User: A phenylalanine lies exposed on a strand of my target, a bacterial HicB family antitoxin, with acidic side chains nearby. How do changes to a minibinder fare on this surface?

Target: MKYKGYQAVFKYDDEAELFHGEVIGTRDVIFFEGTSVEELSKEFRFSIDDYLAMCAERGQEPDKPFSGRIPLRISPEIHRAASAVAKSEGKSLNAWLAETIERAV

Starting binder: NKEEEIARELKKALKEGGLEGRIMSLRELFEYALKYLSEKGFSEFEIKRQAFRLYRKYRKKRRKKKKKKQ

A model of the two together, with the target as the first chain:
Amino acid sequence: MKYKGYQAVFKYDDEAELFHGEVIGTRDVIFFEGTSVEELSKEFRFSIDDYLAMCAERGQEPDKPFSGRIPLRISPEIHRAASAVAKSEGKSLNAWLAETIERAV
Amino acid sequence: NKEEEIARELKKALKEGGLEGRIMSLRELFEYALKYLSEKGFSEFEIKRQAFRLYRKYRKKRRKKKKKKQ
């Protein structure tokens, strides 16, 4: 399920007798639900349009799905160690991290 | 019922925190709701579902207001 560059997954909740959907690949949370696939698709488009409107109202840039930007939080010890390795290789920390991730995938 | 109780407690928490009427993202609402309701015996899933429904109701109501102005 895709709309305006956002991608979502959904599943049926037997107890609630409805579909629950969530956008993937974003830090911001975007949910939607519906009692049929048709309603779910309509609610998905509404939720994306509403998310973009909310961002505009707050003066915020919308979170882009899979933008290639990753918020990273690591321990001070790991930060120091990674920085030292990157410097020994003549690379910025960001460049070293990107190459390391590329090799691991 | 449990759903009504969670919804009531969430509205109360937002009012006490001065957040009623504020433009909040769903992520922000989840963080606040989980902070103040988890110890009351509600599951994270139950809290998030009611927070989402309150958020959606507010956002749809706000959007209807904008359409009438145009």

Reply: The structures are models, so every effect on binding is predicted rather than measured. Each step changes the binder and is compared with the incumbent, the best design so far.

User: What does p.Met24Val do?

Reply: It ranks worse. Either side chain at this loop position only grazes target Arg58. Binder Arg56 moves from target Glu33 toward Glu43 and Phe46, but the contacts offer no clear cause.

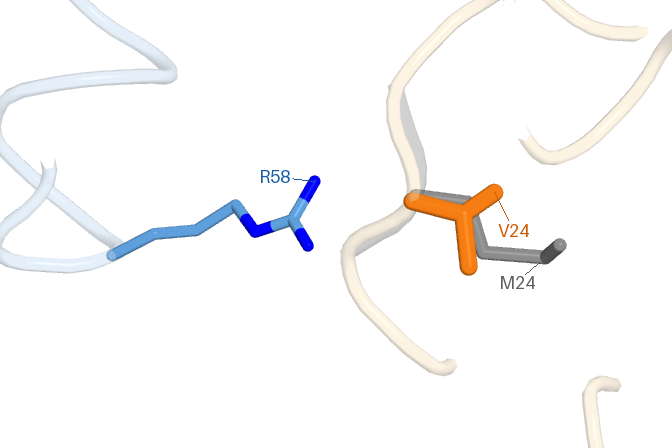
p.Met24Val near target Arg58, with the old side chain gray, the new one orange and target residues blue. Only one of the repeated predictions is pictured each time, with dashes for its possible hydrogen bonds; only those that persist from model to model count as bonds in the text.

User: And p.Arg53Glu, in helix 3?

Reply: The design ranks far worse, with no reliable docked arrangement. Arginine forms a salt bridge with target Glu33, so reversing the charge probably turns attraction into repulsion.

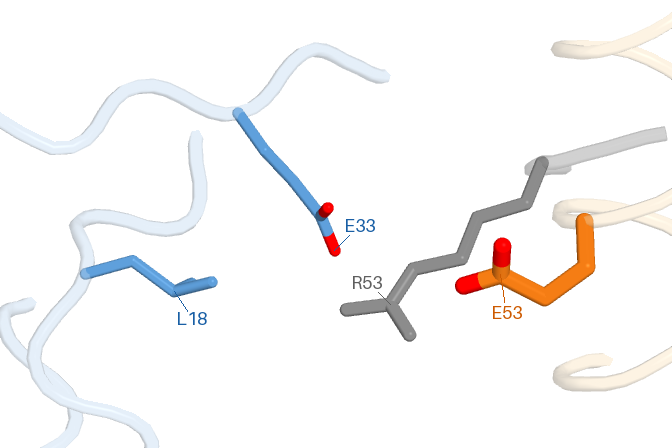
p.Arg53Glu with target Leu18 and Glu33.

User: What about p.Tyr55Glu?

Reply: This ranks far worse too, and its placement is uncertain. The helix 3 tyrosine hydrogen-bonds to target Asp50. Glutamate normally cannot donate that bond and likely repels the aspartate.

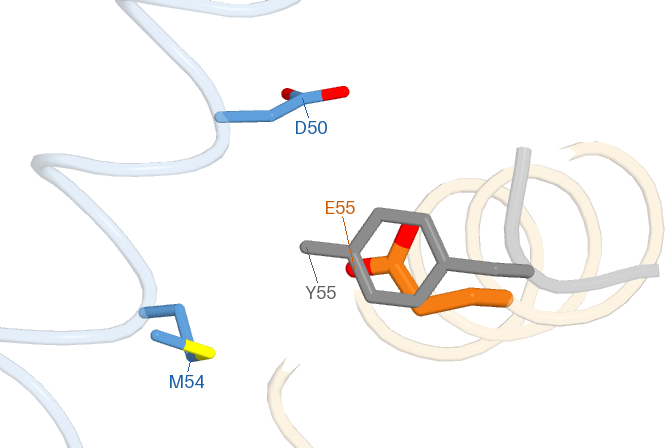
p.Tyr55Glu with target Asp50 and Met54.

User: How does p.Phe52Arg fare?

Reply: Far worse, again without a trustworthy pose. The helix 3 ring rests against target Phe31, Phe32 and Glu33, and a flexible, charged side chain presumably fits that largely nonpolar patch poorly.

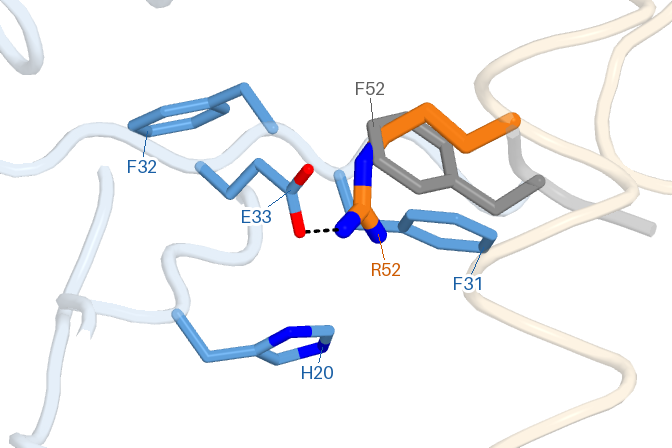
p.Phe52Arg with target His20, Phe31, Phe32 and Glu33.

User: What happens with p.Arg27Thr, in helix 2?

Reply: It ranks better and becomes the incumbent. Arginine makes a salt bridge with target Asp28 and touches Val29. Threonine packs against Asp28 and hydrogen-bonds to both it and the Val29 backbone. The shorter side chain may allow a closer fit: binder Phe45 now meets target His20 and Phe31, and binder Lys48 reaches Glu22, though some packing around the binder's loop and helix 2 is lost.

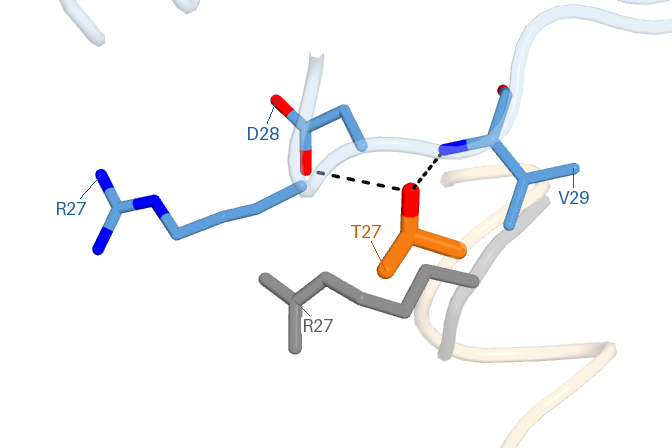
p.Arg27Thr with the target's own Arg27, Asp28 and Val29.

User: With that carried forward, what of p.Phe52Leu?

Reply: The ranking is worse. Leucine touches the same target residues, Phe31, Phe32 and Glu33, but probably covers them less well than a flat ring. Binder Phe45 loses target Phe31, while binder Leu26 and Phe30 pick it up.

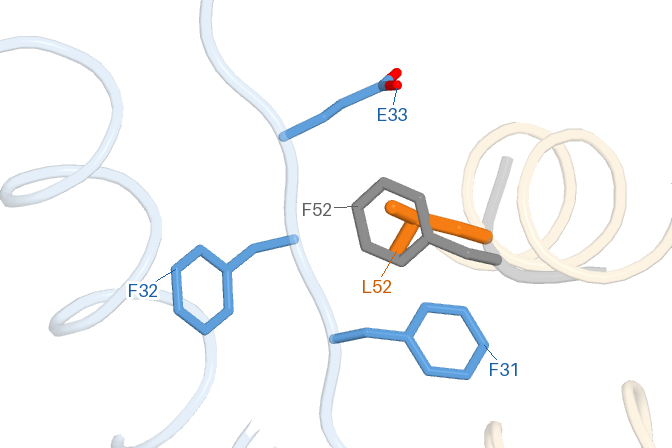
p.Phe52Leu with target Phe31, Phe32 and Glu33.

User: And p.Arg53Tyr?

Reply: That ranks far worse. Tyrosine packs against target Glu33 and hydrogen-bonds to it, which apparently cannot replace the charge pair. Binder Phe45, Lys48 and Tyr55 also lose packing.

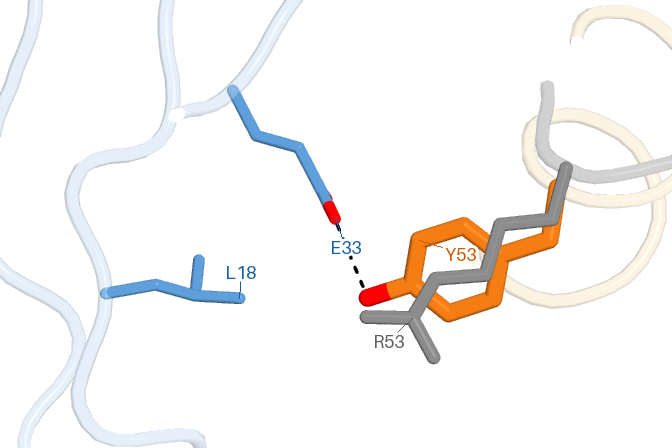
p.Arg53Tyr with target Leu18 and Glu33.

User: How about p.Ile23Asn, in the loop?

Reply: This one ranks better and takes over as incumbent. Asparagine keeps isoleucine's contact with target Met54, and its backbone gains a hydrogen bond to target Arg58. It may favor a loop shape that permits this bond. The gain comes despite binder Arg62 losing its salt bridge with target Glu57.

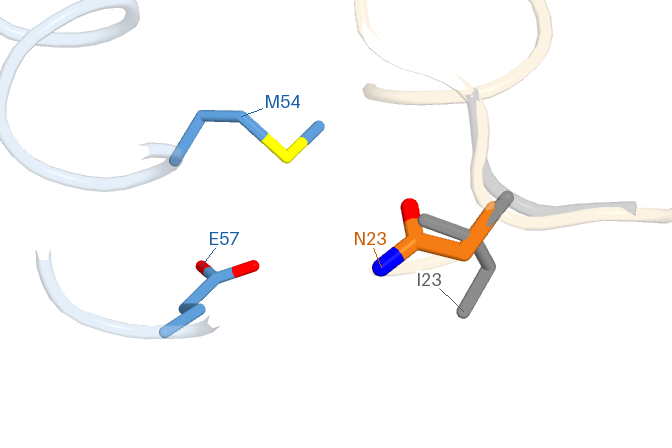
p.Ile23Asn with target Met54 and Glu57.

User: What does p.Phe52Leu do on this new background?

Reply: Once more it ranks worse. Leucine keeps the ring's partners, but binder Thr27, Phe45 and Lys48 lose packing, and gains elsewhere do not compensate. The ring may help seat its neighbors.

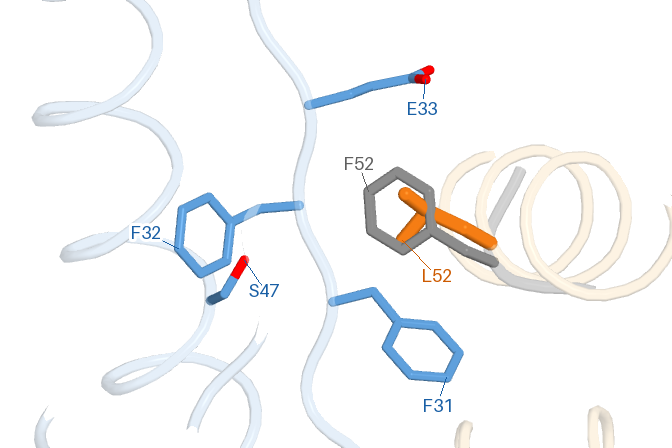
p.Phe52Leu with target Phe31, Phe32, Glu33 and Ser47.

User: And p.Phe30Met, in helix 2?

Reply: Methionine ranks worse. It retains contact with target Val29 and adds Phe31, but binder Lys48 stops packing against target Glu22, Val29 and Phe31. The rigid ring perhaps supports that lysine's position.

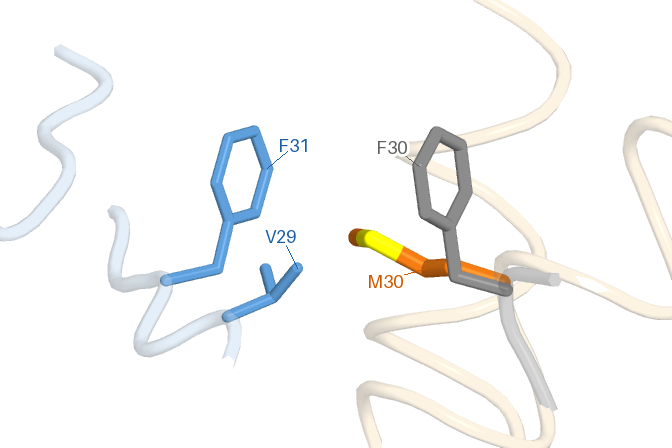
p.Phe30Met with target Val29 and Phe31.

User: What comes of p.Ser38Gly?

Reply: The result ranks far worse. Neither residue has a lasting contact with the target, so direct interactions do not explain it. Glycine may loosen this loop and shift the helices, consistent with binder Thr27, Phe45 and Lys48 losing packing.

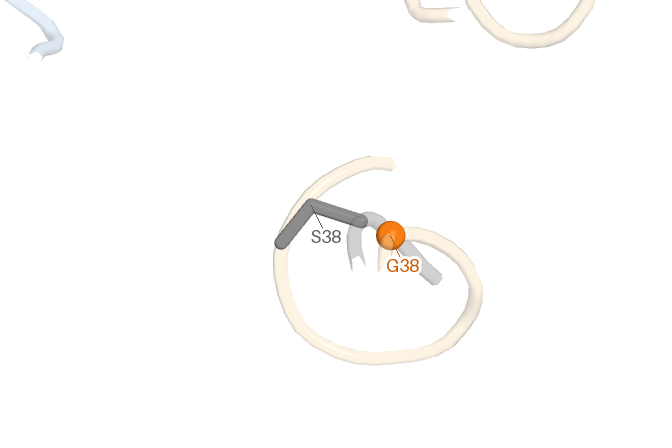
p.Ser38Gly, with no target residue close enough to draw.

User: How does p.Leu26Gln compare?

Reply: It ranks worse. Leucine, in helix 2, lies against target Val29. Glutamine keeps that contact, reaches Phe31 and hydrogen-bonds to its backbone. The cost of burying a polar amide may outweigh those additions.

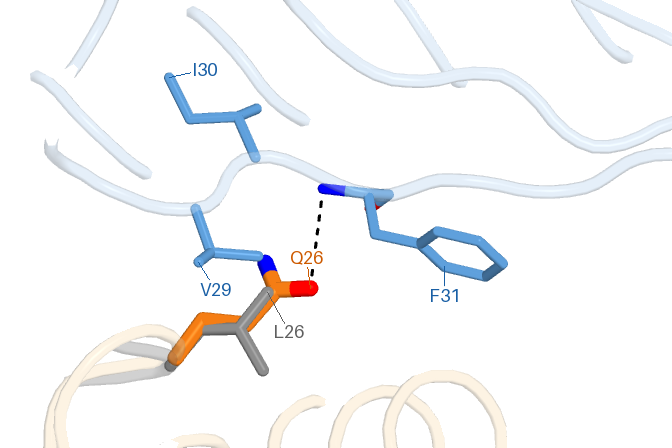
p.Leu26Gln with target Val29, Ile30 and Phe31.

User: What about p.Arg53Leu?

Reply: Leucine ranks worse. It hardly reaches target Glu33, and binder Arg49 loses its salt bridge with target Asp13. Every replacement so far removes the positive charge, the likely common cause, though the contacts leave unclear why tyrosine costs more than leucine.

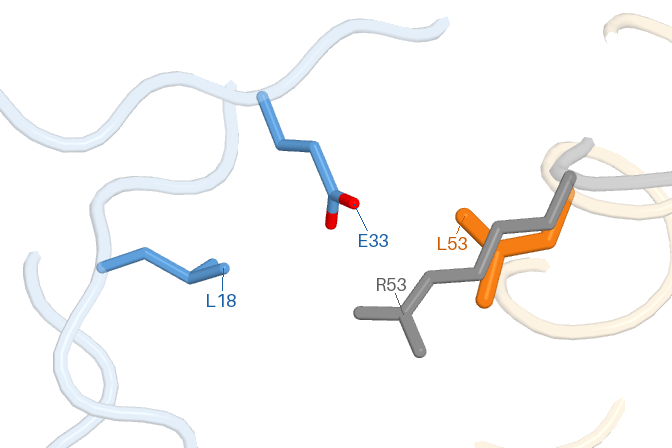
p.Arg53Leu with target Leu18 and Glu33.

User: And p.Arg59Phe, in helix 3?

Reply: It ranks far worse. Arginine forms salt bridges with target Asp50 and Glu57 while packing against Asp50 and Met54. The ring only packs, against Phe46 and Asp50, probably leaving the acids poorly compensated. Binder Arg56 also loses its hydrogen bond to target Ser47.

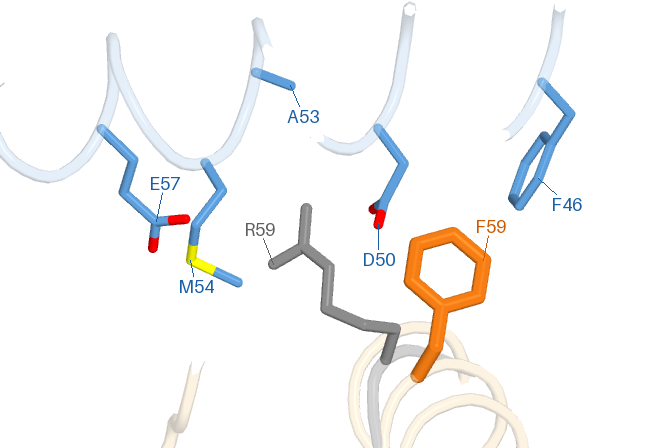
p.Arg59Phe with target Phe46, Asp50, Ala53, Met54 and Glu57.

User: What does p.Thr27Asn give?

Reply: A worse ranking. Asparagine keeps the hydrogen bond to the backbone of target Val29, but neither bonds to nor packs against Asp28. Threonine's compact, branched shape seems better able to engage both.

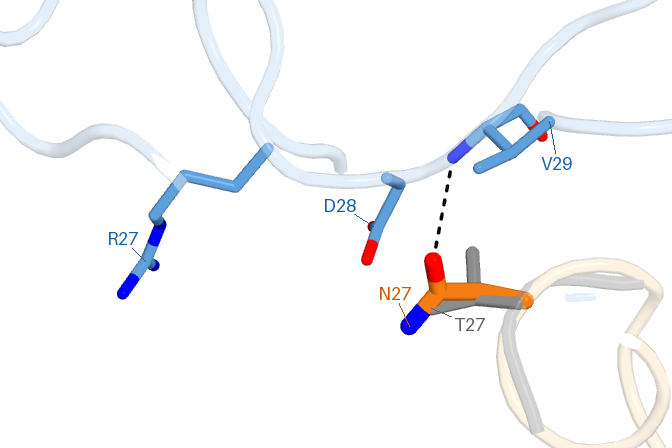
p.Thr27Asn with target Arg27, Asp28 and Val29.

User: And p.Arg56Tyr, in helix 3?

Reply: The design ranks far worse. Arginine pairs with target Glu43, lies against Phe46 and hydrogen-bonds to Ser47. With tyrosine the binder docks differently: the ring touches target Phe31, Phe32, Glu33 and Glu43, with hydrogen bonds to Glu43 and the Glu33 backbone. Arginine's charge and reach may help fix the incumbent's orientation.

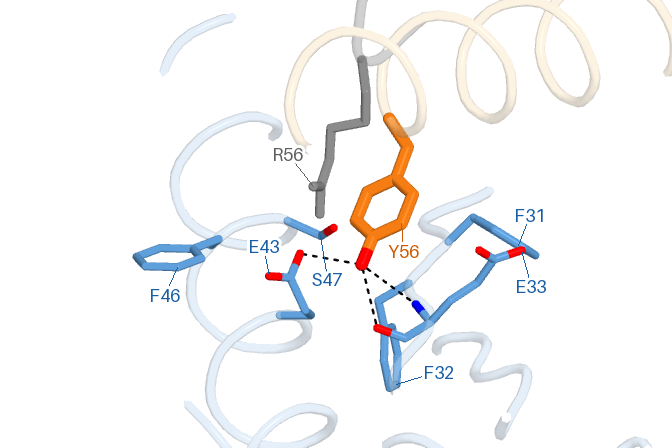
p.Arg56Tyr with target Phe31, Phe32, Glu33, Glu43, Phe46 and Ser47.

User: How does p.Phe52Met do?

Reply: It ranks worse. Methionine holds on to target Phe31 and Glu33 but misses Phe32, although binder Arg63 gains contact with target Phe46. As with leucine, being nonpolar seems insufficient without the ring.

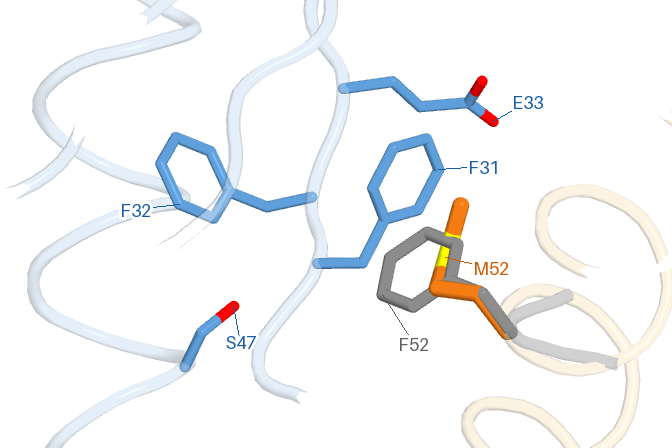
p.Phe52Met with target Phe31, Phe32, Glu33 and Ser47.

User: Which design is best overall?

Reply: The one carrying p.Ile23Asn+p.Arg27Thr. It ranks far better than the start, and its interface is predicted with confidence.

Final binder: NKEEEIARELKKALKEGGLEGRNMSLTELFEYALKYLSEKGFSEFEIKRQAFRLYRKYRKKRRKKKKKKQ

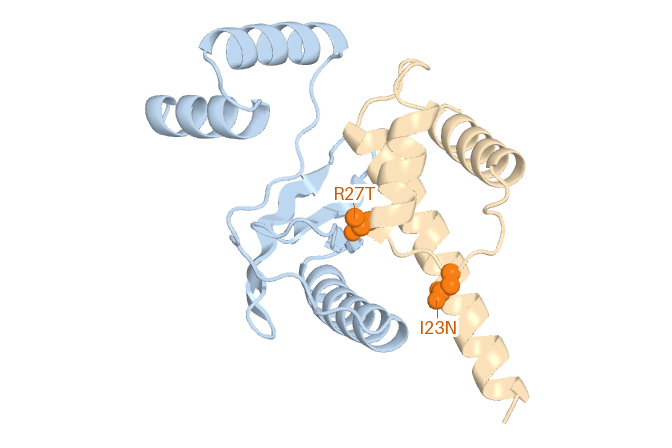
The whole final complex, with the target pale blue, the binder pale orange and the changed side chains as orange spheres.

User: So what does this target want from a binder?

Reply: The predictions favor an aromatic contact surrounded by matched charges. On helix 3, binder Phe52 covers target Phe31 and Phe32, and binder Tyr55 offers a hydrogen bond to Asp50. Arginines at binder positions 53, 56 and 59 pair with target Glu33, Glu43, and Asp50 with Glu57, respectively.

On helix 2, they favor nonpolar Leu26 and Phe30 against target Val29, and a small hydroxyl-bearing residue, Thr27, beside target Asp28. In the binder's loops, they prefer Asn23, Met24 and Ser38 to the alternatives tried.

They argue against placing acids opposite the target's acids, trading those arginines for neutral side chains, replacing the ring at binder position 52, or putting glycine at 38. Extra contacts alone do not ensure stronger predicted binding.